# Nanobody substitutions against a Fusobacterium HEAT repeat protein

The target is a HEAT repeat protein from Fusobacterium, possibly a single domain of it, and the binder is a 123-residue nanobody.

Target sequence: MKKKHSPKLINCVYDLAVMELDYMKEDEFFNIARKCTYALGYTNTPKAKEKLELLAKNENELIREYAIKQLNRHDFTDKDVEEQD

Starting nanobody: QVQLQESGGGLVQAGGSLRLSCAASGRSLKYYVMGWFRQAPGKEREFVTAINWIGEPLNYADSVKGRFTISRDNAKNTAYLQMNSLKPEDTAVYYCAGADTAYSTRLGEYDYWGQGTQVTVSS

A model of the two together, with the target as the first chain:
Amino acid sequence: MKKKHSPKLINCVYDLAVMELDYMKEDEFFNIARKCTYALGYTNTPKAKEKLELLAKNENELIREYAIKQLNRHDFTDKDVEEQD
Amino acid sequence: QVQLQESGGGLVQAGGSLRLSCAASGRSLKYYVMGWFRQAPGKEREFVTAINWIGEPLNYADSVKGRFTISRDNAKNTAYLQMNSLKPEDTAVYYCAGADTAYSTRLGEYDYWGQGTQVTVSS
């Protein structure tokens, strides 16, 4: 069965990775950000790579670090699926 | 296996210029910090400058600001150090290094190192 990596899901994972809510503890924010960067790396598609490159430009040093690690650990050769409603 | 190879060193008169190159092979270092360090005889290896994956210089040692410029060409998997207005105190072995990180100026954070190239600046 082929992995499903829709652009909507990838965008949602990216949005979650950069979400910082006033009530979040710092540790909770970075745990979520780290897991989201892992998910983008595992997705291994050109769209996921694009999002990781955006995260590698994030203002936060740890988010940049998480993204760089994933960019260097994956080849991003899986196919993105077409957008579906 | 990553290999780094410096080139462009040599003997130059004070006030002259040299351009060092650091070619990487074995894998792409596109998302790495690339840095330059130098070591004069009897001295510790010191940071000169580094450049991040998007081509922004991270820092310059105070002794080289305004005279040295770092750049990179990811299509050639290569980093460069343009050294202008050279002084005898710039004489050293220059090392290229790469780090799997978003930012680094510290010697211990670099994973890959070249063998070094000698730069000698005469009066």

Every structure and outcome here is computed rather than measured, with each effect resting on how a predicted interface scores. Residues are numbered sequentially along each chain, without an antibody numbering scheme.

The starting design sits against a helical, highly charged surface of the target. From CDR1, Arg27 hydrogen-bonds to the backbone of target Asn72, Lys30 forms a salt bridge with target Glu53 while lying near the like-charged Lys49, and Tyr31 and Tyr32 rest on the surface. CDR2 contributes Trp53. From CDR3, Asp100, Thr101 and Ala102 run along the target from Arg64 to Asn72.

Each mutant is made from the incumbent, the best design so far, and compared with it. Substitutions are always in the nanobody.

## Mutant 1: Asp100→Tyr

Asp100 makes a salt bridge and a backbone hydrogen bond with target Lys69, and both packs against and hydrogen-bonds to target Asn72. What does tyrosine do here?

Prediction: The mutant scores far below the incumbent. No reliable binding pose emerges, perhaps because the ring is too large for this close polar contact.

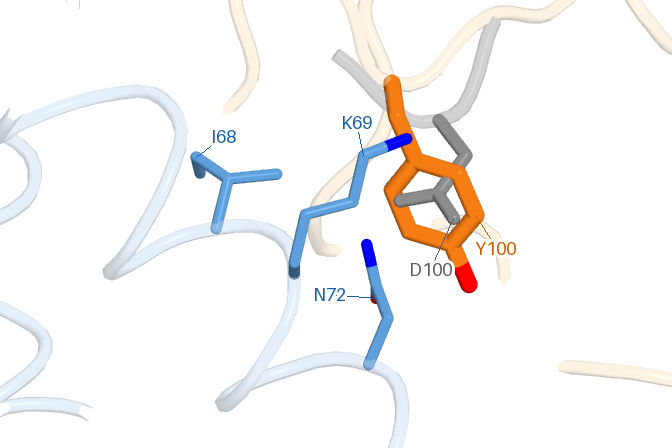
Asp100→Tyr, overlaid on the incumbent's pose near target Ile68, Lys69 and Asn72, with the old side chain gray, the new one orange and target residues blue. Throughout, dashed lines are the polar contacts of just the one model drawn; the text goes by what most predictions agree on, which may be fewer bonds.

## Mutant 2: Tyr32→Arg

Tyr32 lies against target Asn72. How does arginine compare?

Prediction: Predicted binding is reduced, and the model cannot place the nanobody with confidence. A flexible, charged chain probably replaces the ring's flat packing surface poorly.

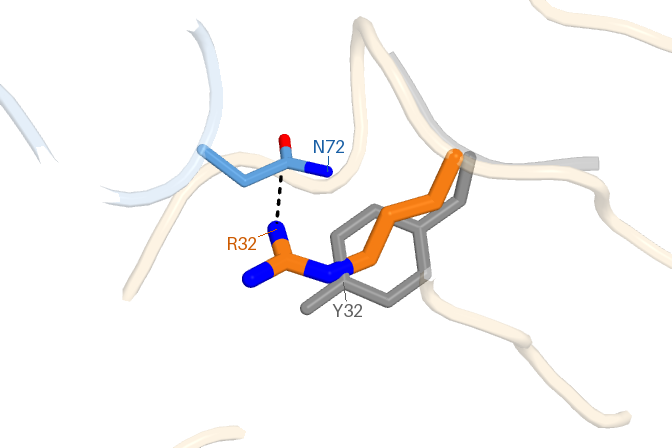
Tyr32→Arg beside target Asn72.

## Mutant 3: Glu109→Asp

Glu109, in CDR3, has no consistent contact with the target. What follows from shortening it?

Prediction: The mutant scores about level with the incumbent, which stays. Asp109 also makes no lasting contact, so keeping the charge and removing a methylene seems to matter little.

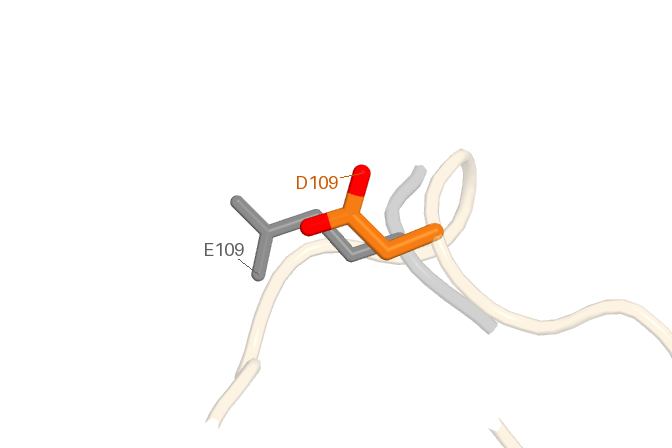
Ile-free close-up of Glu109→Asp, with no target residue near enough to draw.

## Mutant 4: Ile54→Thr

Ile54, in CDR2, only grazes target Lys57. What happens with a smaller, more polar residue?

Prediction: The mutant scores below the incumbent, and its pose is uncertain. So light a contact hardly explains this, though nonpolar bulk here may support the loop or neighboring Trp53.

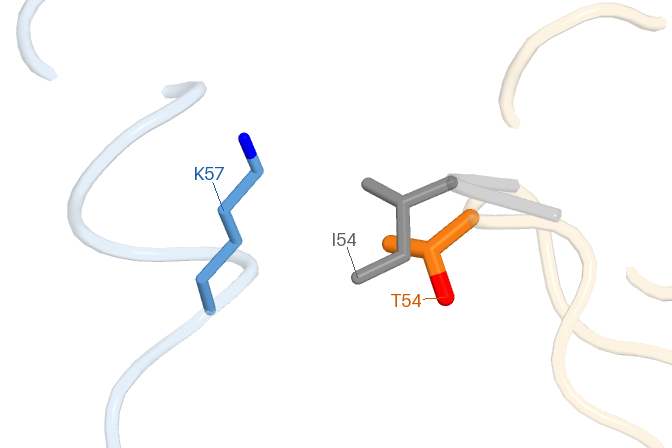
Ile54→Thr beside target Lys57.

## Mutant 5: Ile54→Leu

Leucine rearranges the carbons of the isoleucine that brushes target Lys57. Does the shape matter?

Prediction: Predicted binding is essentially unchanged. Leu54 rests more fully on Lys57, without a net gain, so Ile54 stays. Together with the threonine result, this suggests that hydrophobic bulk matters more than exact branching.

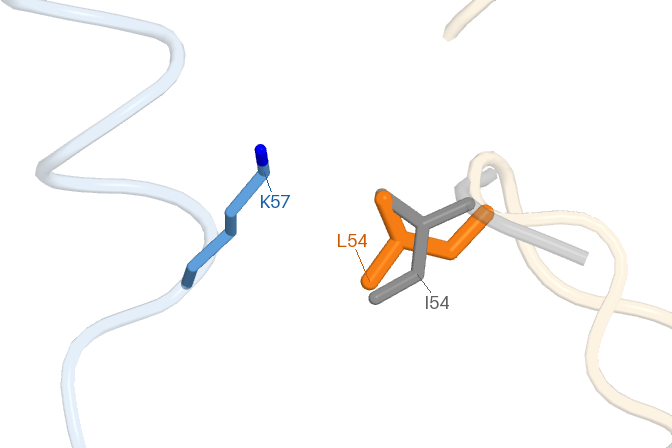
Ile54→Leu beside target Lys57.

## Mutant 6: Tyr31→His

Tyr31 packs against target Lys49, Glu53 and Leu71, and hydrogen-bonds to Glu53. How does another aromatic ring fare?

Prediction: Predicted binding is sharply reduced, with no dependable pose. Histidine is shorter and more polar, and probably cannot cover Leu71 and the lysine's hydrocarbon stem while also reaching Glu53.

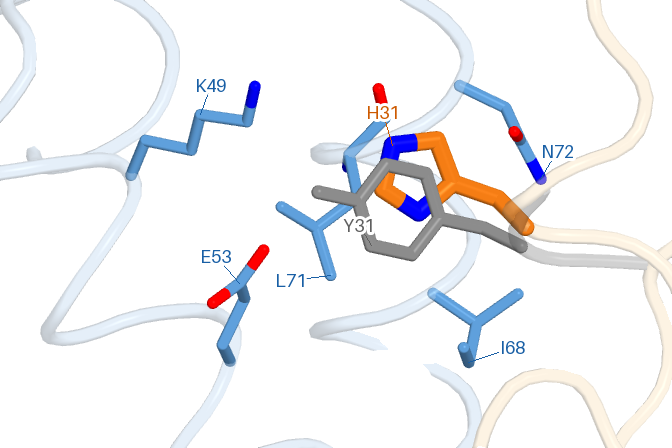
Tyr31→His, overlaid on the incumbent's pose near target Lys49, Glu53, Ile68, Leu71 and Asn72.

## Mutant 7: Asp100→Asn

Asp100 pairs its charge with target Lys69, bonds to it through the backbone and engages target Asn72. What is the effect of a neutral amide of similar size?

Prediction: The mutant scores far above the incumbent and replaces it. Asn100 gives up the salt bridge but keeps the backbone bond with Lys69 and the hydrogen bond and packing with Asn72.

The contacts alone do not explain the gain. An amide can both donate and accept hydrogen bonds, and may be easier to bury than a carboxylate, whereas an exposed salt bridge often contributes little.

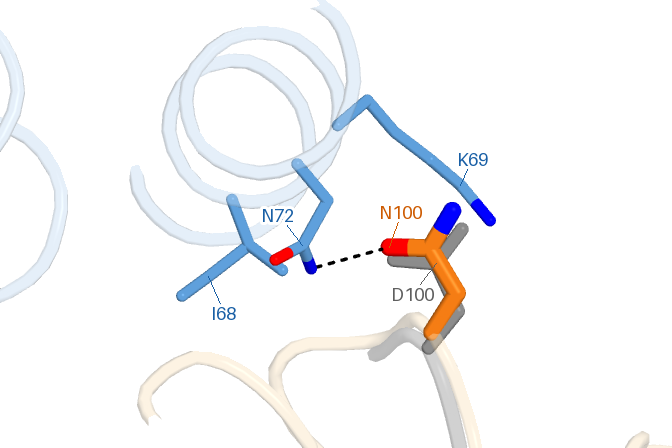
Asp100→Asn near target Ile68, Lys69 and Asn72.

## Mutant 8: Tyr32→Thr

In the incumbent, now carrying Asn100, Tyr32 still leans on target Asn72. What does a small hydroxyl-bearing residue do in its place?

Prediction: Predicted binding is reduced. Thr32 makes no stable target contact, and Asn100 loses its hydrogen bonds with Lys69 and Asn72. Since arginine also scores lower, the ring may both pack on the target and help position CDR3.

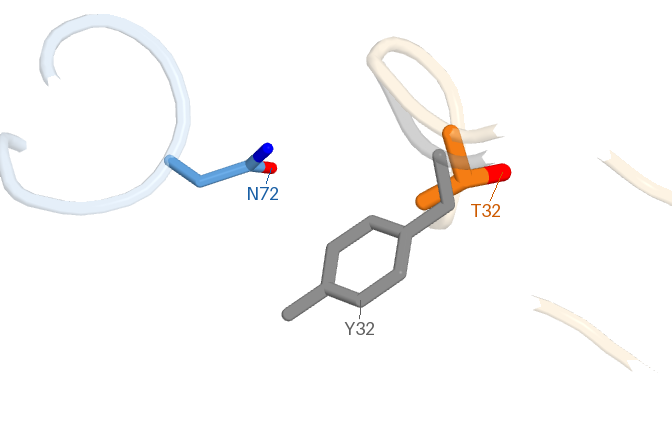
Tyr32→Thr beside target Asn72.

## Mutant 9: Tyr103→Ser

Tyr103, in CDR3, makes only glancing contact with target Glu65. What comes of exchanging it for serine?

Prediction: Predicted binding is improved, and Ser103 joins Asn100 in the incumbent. Position 103 now makes a backbone hydrogen bond with Glu65, and Ala102 gains packing against target Ile68. Removing the ring probably lets the loop settle closer to the helix.

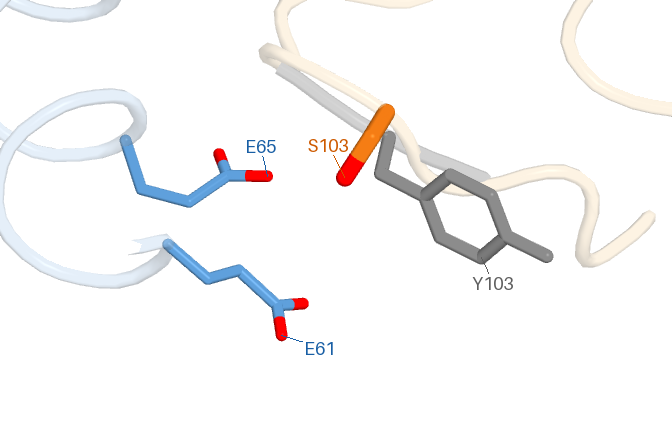
Tyr103→Ser near target Glu61 and Glu65.

## Mutant 10: Asn100→Leu

Asn100 has a backbone hydrogen bond with target Lys69, and touches and hydrogen-bonds to target Asn72. How does a nonpolar side chain of roughly similar shape compare?

Prediction: The mutant falls far below the incumbent and has no trustworthy pose. Leucine's side chain cannot hydrogen-bond to Asn72. Taken with tyrosine and aspartate, this points to a preference for a compact, polar, neutral residue.

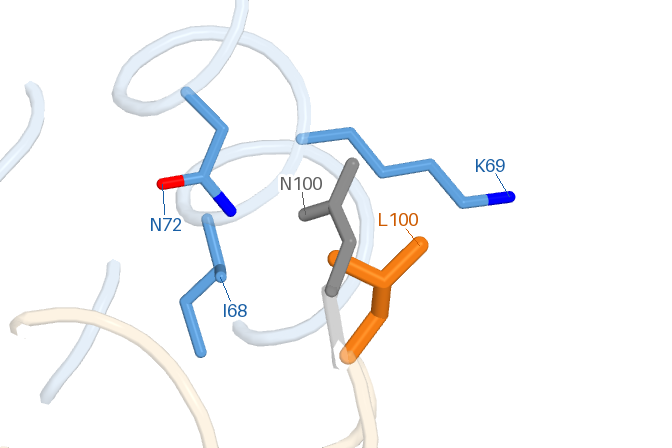
Asn100→Leu near target Ile68, Lys69 and Asn72.

## Mutant 11: Trp53→Gln

The nanobody's Trp53 spreads across target Glu53, Ala56, Lys57 and Ile68. What does glutamine make of this partly charged patch?

Prediction: Predicted binding is greatly reduced, and the model finds no convincing arrangement. The indole probably covers Ala56, Ile68 and the nonpolar stems of the charged residues, which a narrow polar chain cannot do.

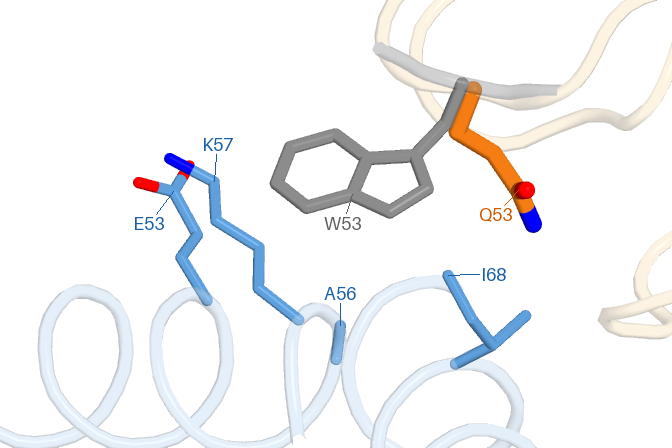
Trp53→Gln, overlaid on the incumbent's pose near target Glu53, Ala56, Lys57 and Ile68.

## Mutant 12: Trp53→Asp

The patch under Trp53 holds both positive Lys57 and negative Glu53 of the target. How does an acidic residue fare between them?

Prediction: The mutant scores far below the incumbent, again without a reliable pose. Aspartate might attract Lys57 but would repel Glu53. Neutral glutamine also does badly, so lost packing is the likelier shared cause.

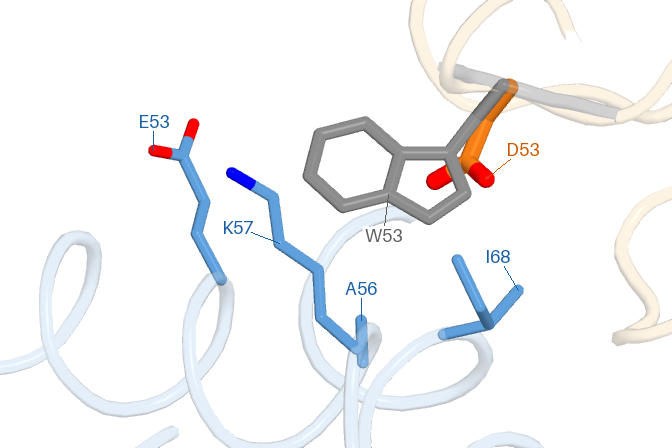
Trp53→Asp, overlaid on the incumbent's pose near target Glu53, Ala56, Lys57 and Ile68.

## Mutant 13: Ala102→Gly

Ala102 nestles against target Arg64, Glu65 and Ile68, and has a backbone hydrogen bond with Glu65. What happens without its methyl group?

Prediction: The mutant scores below the incumbent. Gly102 keeps the backbone bond but loses the packing. The methyl appears to fill a small hollow, and glycine may also loosen the loop.

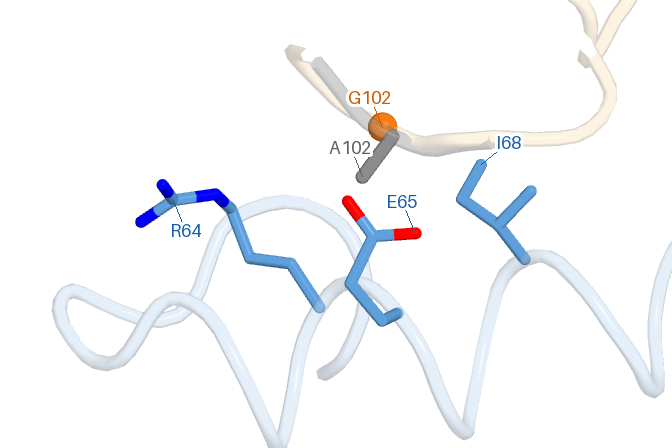
Ala102→Gly near target Arg64, Glu65 and Ile68.

## Mutant 14: Ser103→Leu

Ser103 meets target Glu65 through a backbone hydrogen bond. What does a larger, hydrophobic side chain change?

Prediction: Predicted binding is reduced. Leu103 only skims target Glu61 and Glu65, the backbone bond disappears, and Ala102 no longer packs on Glu65 or Ile68. Like the original tyrosine, leucine may keep the loop from seating on this charged surface.

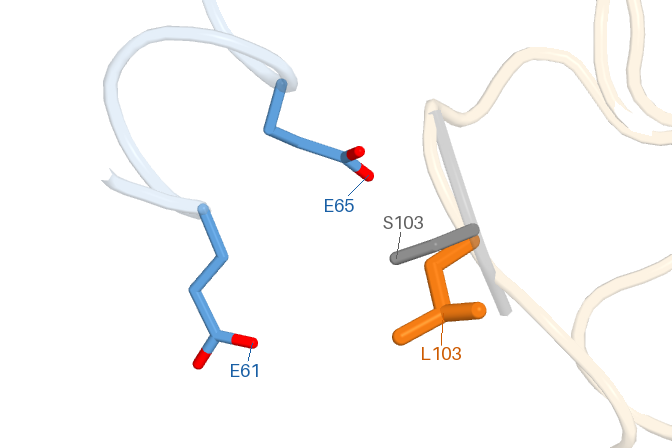
Ser103→Leu near target Glu61 and Glu65.

## Mutant 15: Ser103→Glu

Ser103, with its backbone bond to target Glu65, sits near target Glu61 and Arg64. What does a negative charge do here?

Prediction: The two designs score about the same, and Ser103 stays. Glu103 trades the backbone bond for a salt bridge with Arg64, but also approaches the like-charged Glu61. These effects plausibly cancel, and a longer side chain seems acceptable here if it is polar enough.

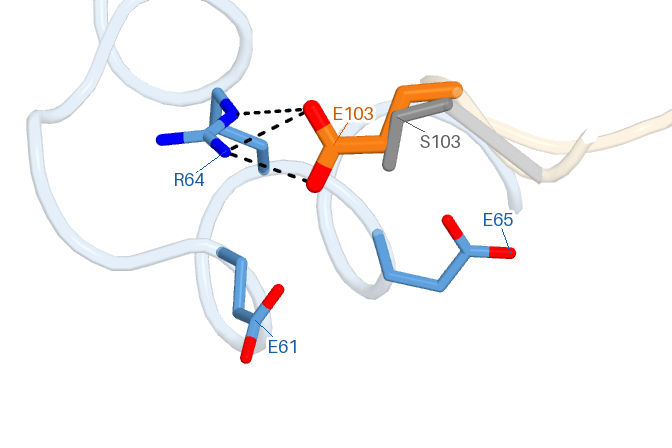
Ser103→Glu near target Glu61, Arg64 and Glu65.

## Mutant 16: Thr101→Pro

Thr101 hydrogen-bonds to target Glu65. How does the loop respond to proline?

Prediction: Predicted binding is severely reduced, leaving the pose unresolved. Proline removes the hydroxyl and the backbone NH, and restricts the backbone's shape. It may distort the stretch that presents Asn100 and Ala102 to the target.

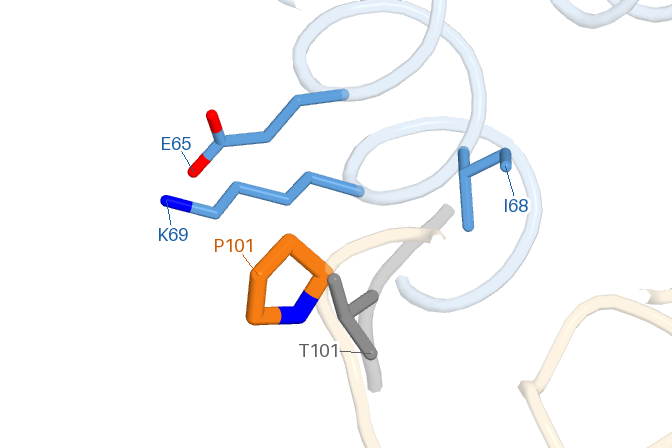
Thr101→Pro near target Glu65, Ile68 and Lys69.

## Mutant 17: Tyr31→Trp

Tyr31 rests on target Lys49, Glu53 and Leu71 and hydrogen-bonds to Glu53. In this incumbent it also has a backbone hydrogen bond with target Asn72. What does a larger ring system do?

Prediction: The mutant scores far below the incumbent, and no well-defined complex results. With both a smaller and a larger aromatic doing badly, the site seems to favor tyrosine's particular dimensions and hydroxyl.

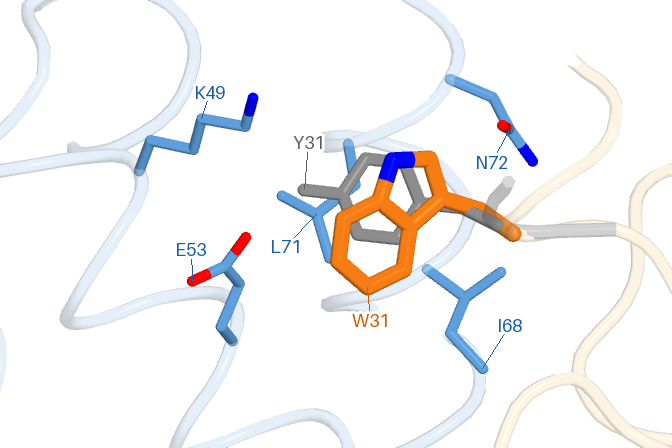
Tyr31→Trp near target Lys49, Glu53, Ile68, Leu71 and Asn72.

## Mutant 18: Thr101→Met

Methionine offers a long, flexible side chain in place of the threonine that hydrogen-bonds to target Glu65. How does it compare?

Prediction: Predicted binding is about unchanged, and Thr101 stays. Met101 packs against Glu65 instead of bonding to it, while Tyr31 loses its packing on target Lys49 and Ala102 its packing on target Ile68. The hydrogen bond thus looks replaceable, which suggests that proline's penalty comes mainly from the backbone.

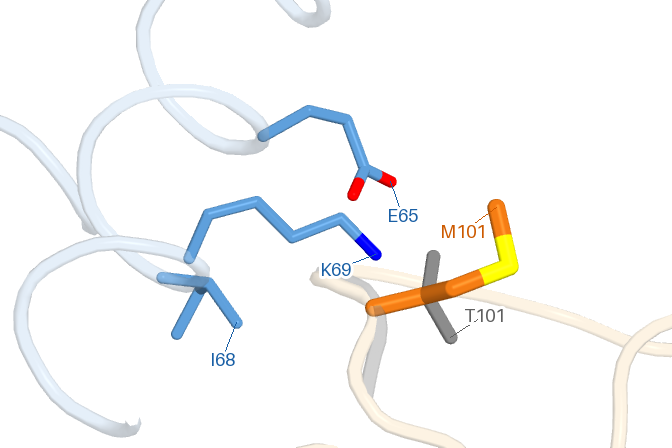
Thr101→Met near target Glu65, Ile68 and Lys69.

## The best design

The best design carries Asp100→Asn + Tyr103→Ser. It scores far above the start, and its interface is predicted with moderate confidence.

Final nanobody: QVQLQESGGGLVQAGGSLRLSCAASGRSLKYYVMGWFRQAPGKEREFVTAINWIGEPLNYADSVKGRFTISRDNAKNTAYLQMNSLKPEDTAVYYCAGANTASSTRLGEYDYWGQGTQVTVSS

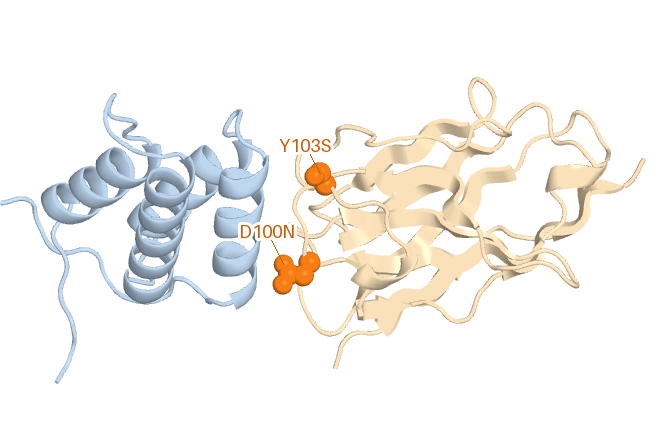
The final complex, with the target pale blue, the nanobody pale orange and the side chains that differ from the start as orange spheres.

## What this target wants from a binder

The predictions favor aromatic side chains at nanobody positions 31, 32 and 53: tyrosine at 31 against target Lys49, Glu53 and Leu71, tyrosine at 32 against target Asn72, and tryptophan at 53 over target Ala56, Ile68 and their charged neighbors. Position 54 suits isoleucine or leucine. The nanobody's Arg27 and Lys30 add polar contacts, but their importance is untested.

Along CDR3, the predictions favor mostly compact residues that let the backbone approach the helix. Asparagine does best at 100, facing target Lys69 and Asn72. Position 101 accepts threonine or methionine, 102 prefers alanine to glycine, and 103 suits serine or glutamate.

The predictions argue against replacing those aromatics, even by another ring at 31, and against threonine at 54, proline at 101, and leucine or tyrosine at 100 or 103. Although the target surface is rich in charges, a salt bridge is no guarantee of better predicted binding: the largest gain comes from a substitution that removes one.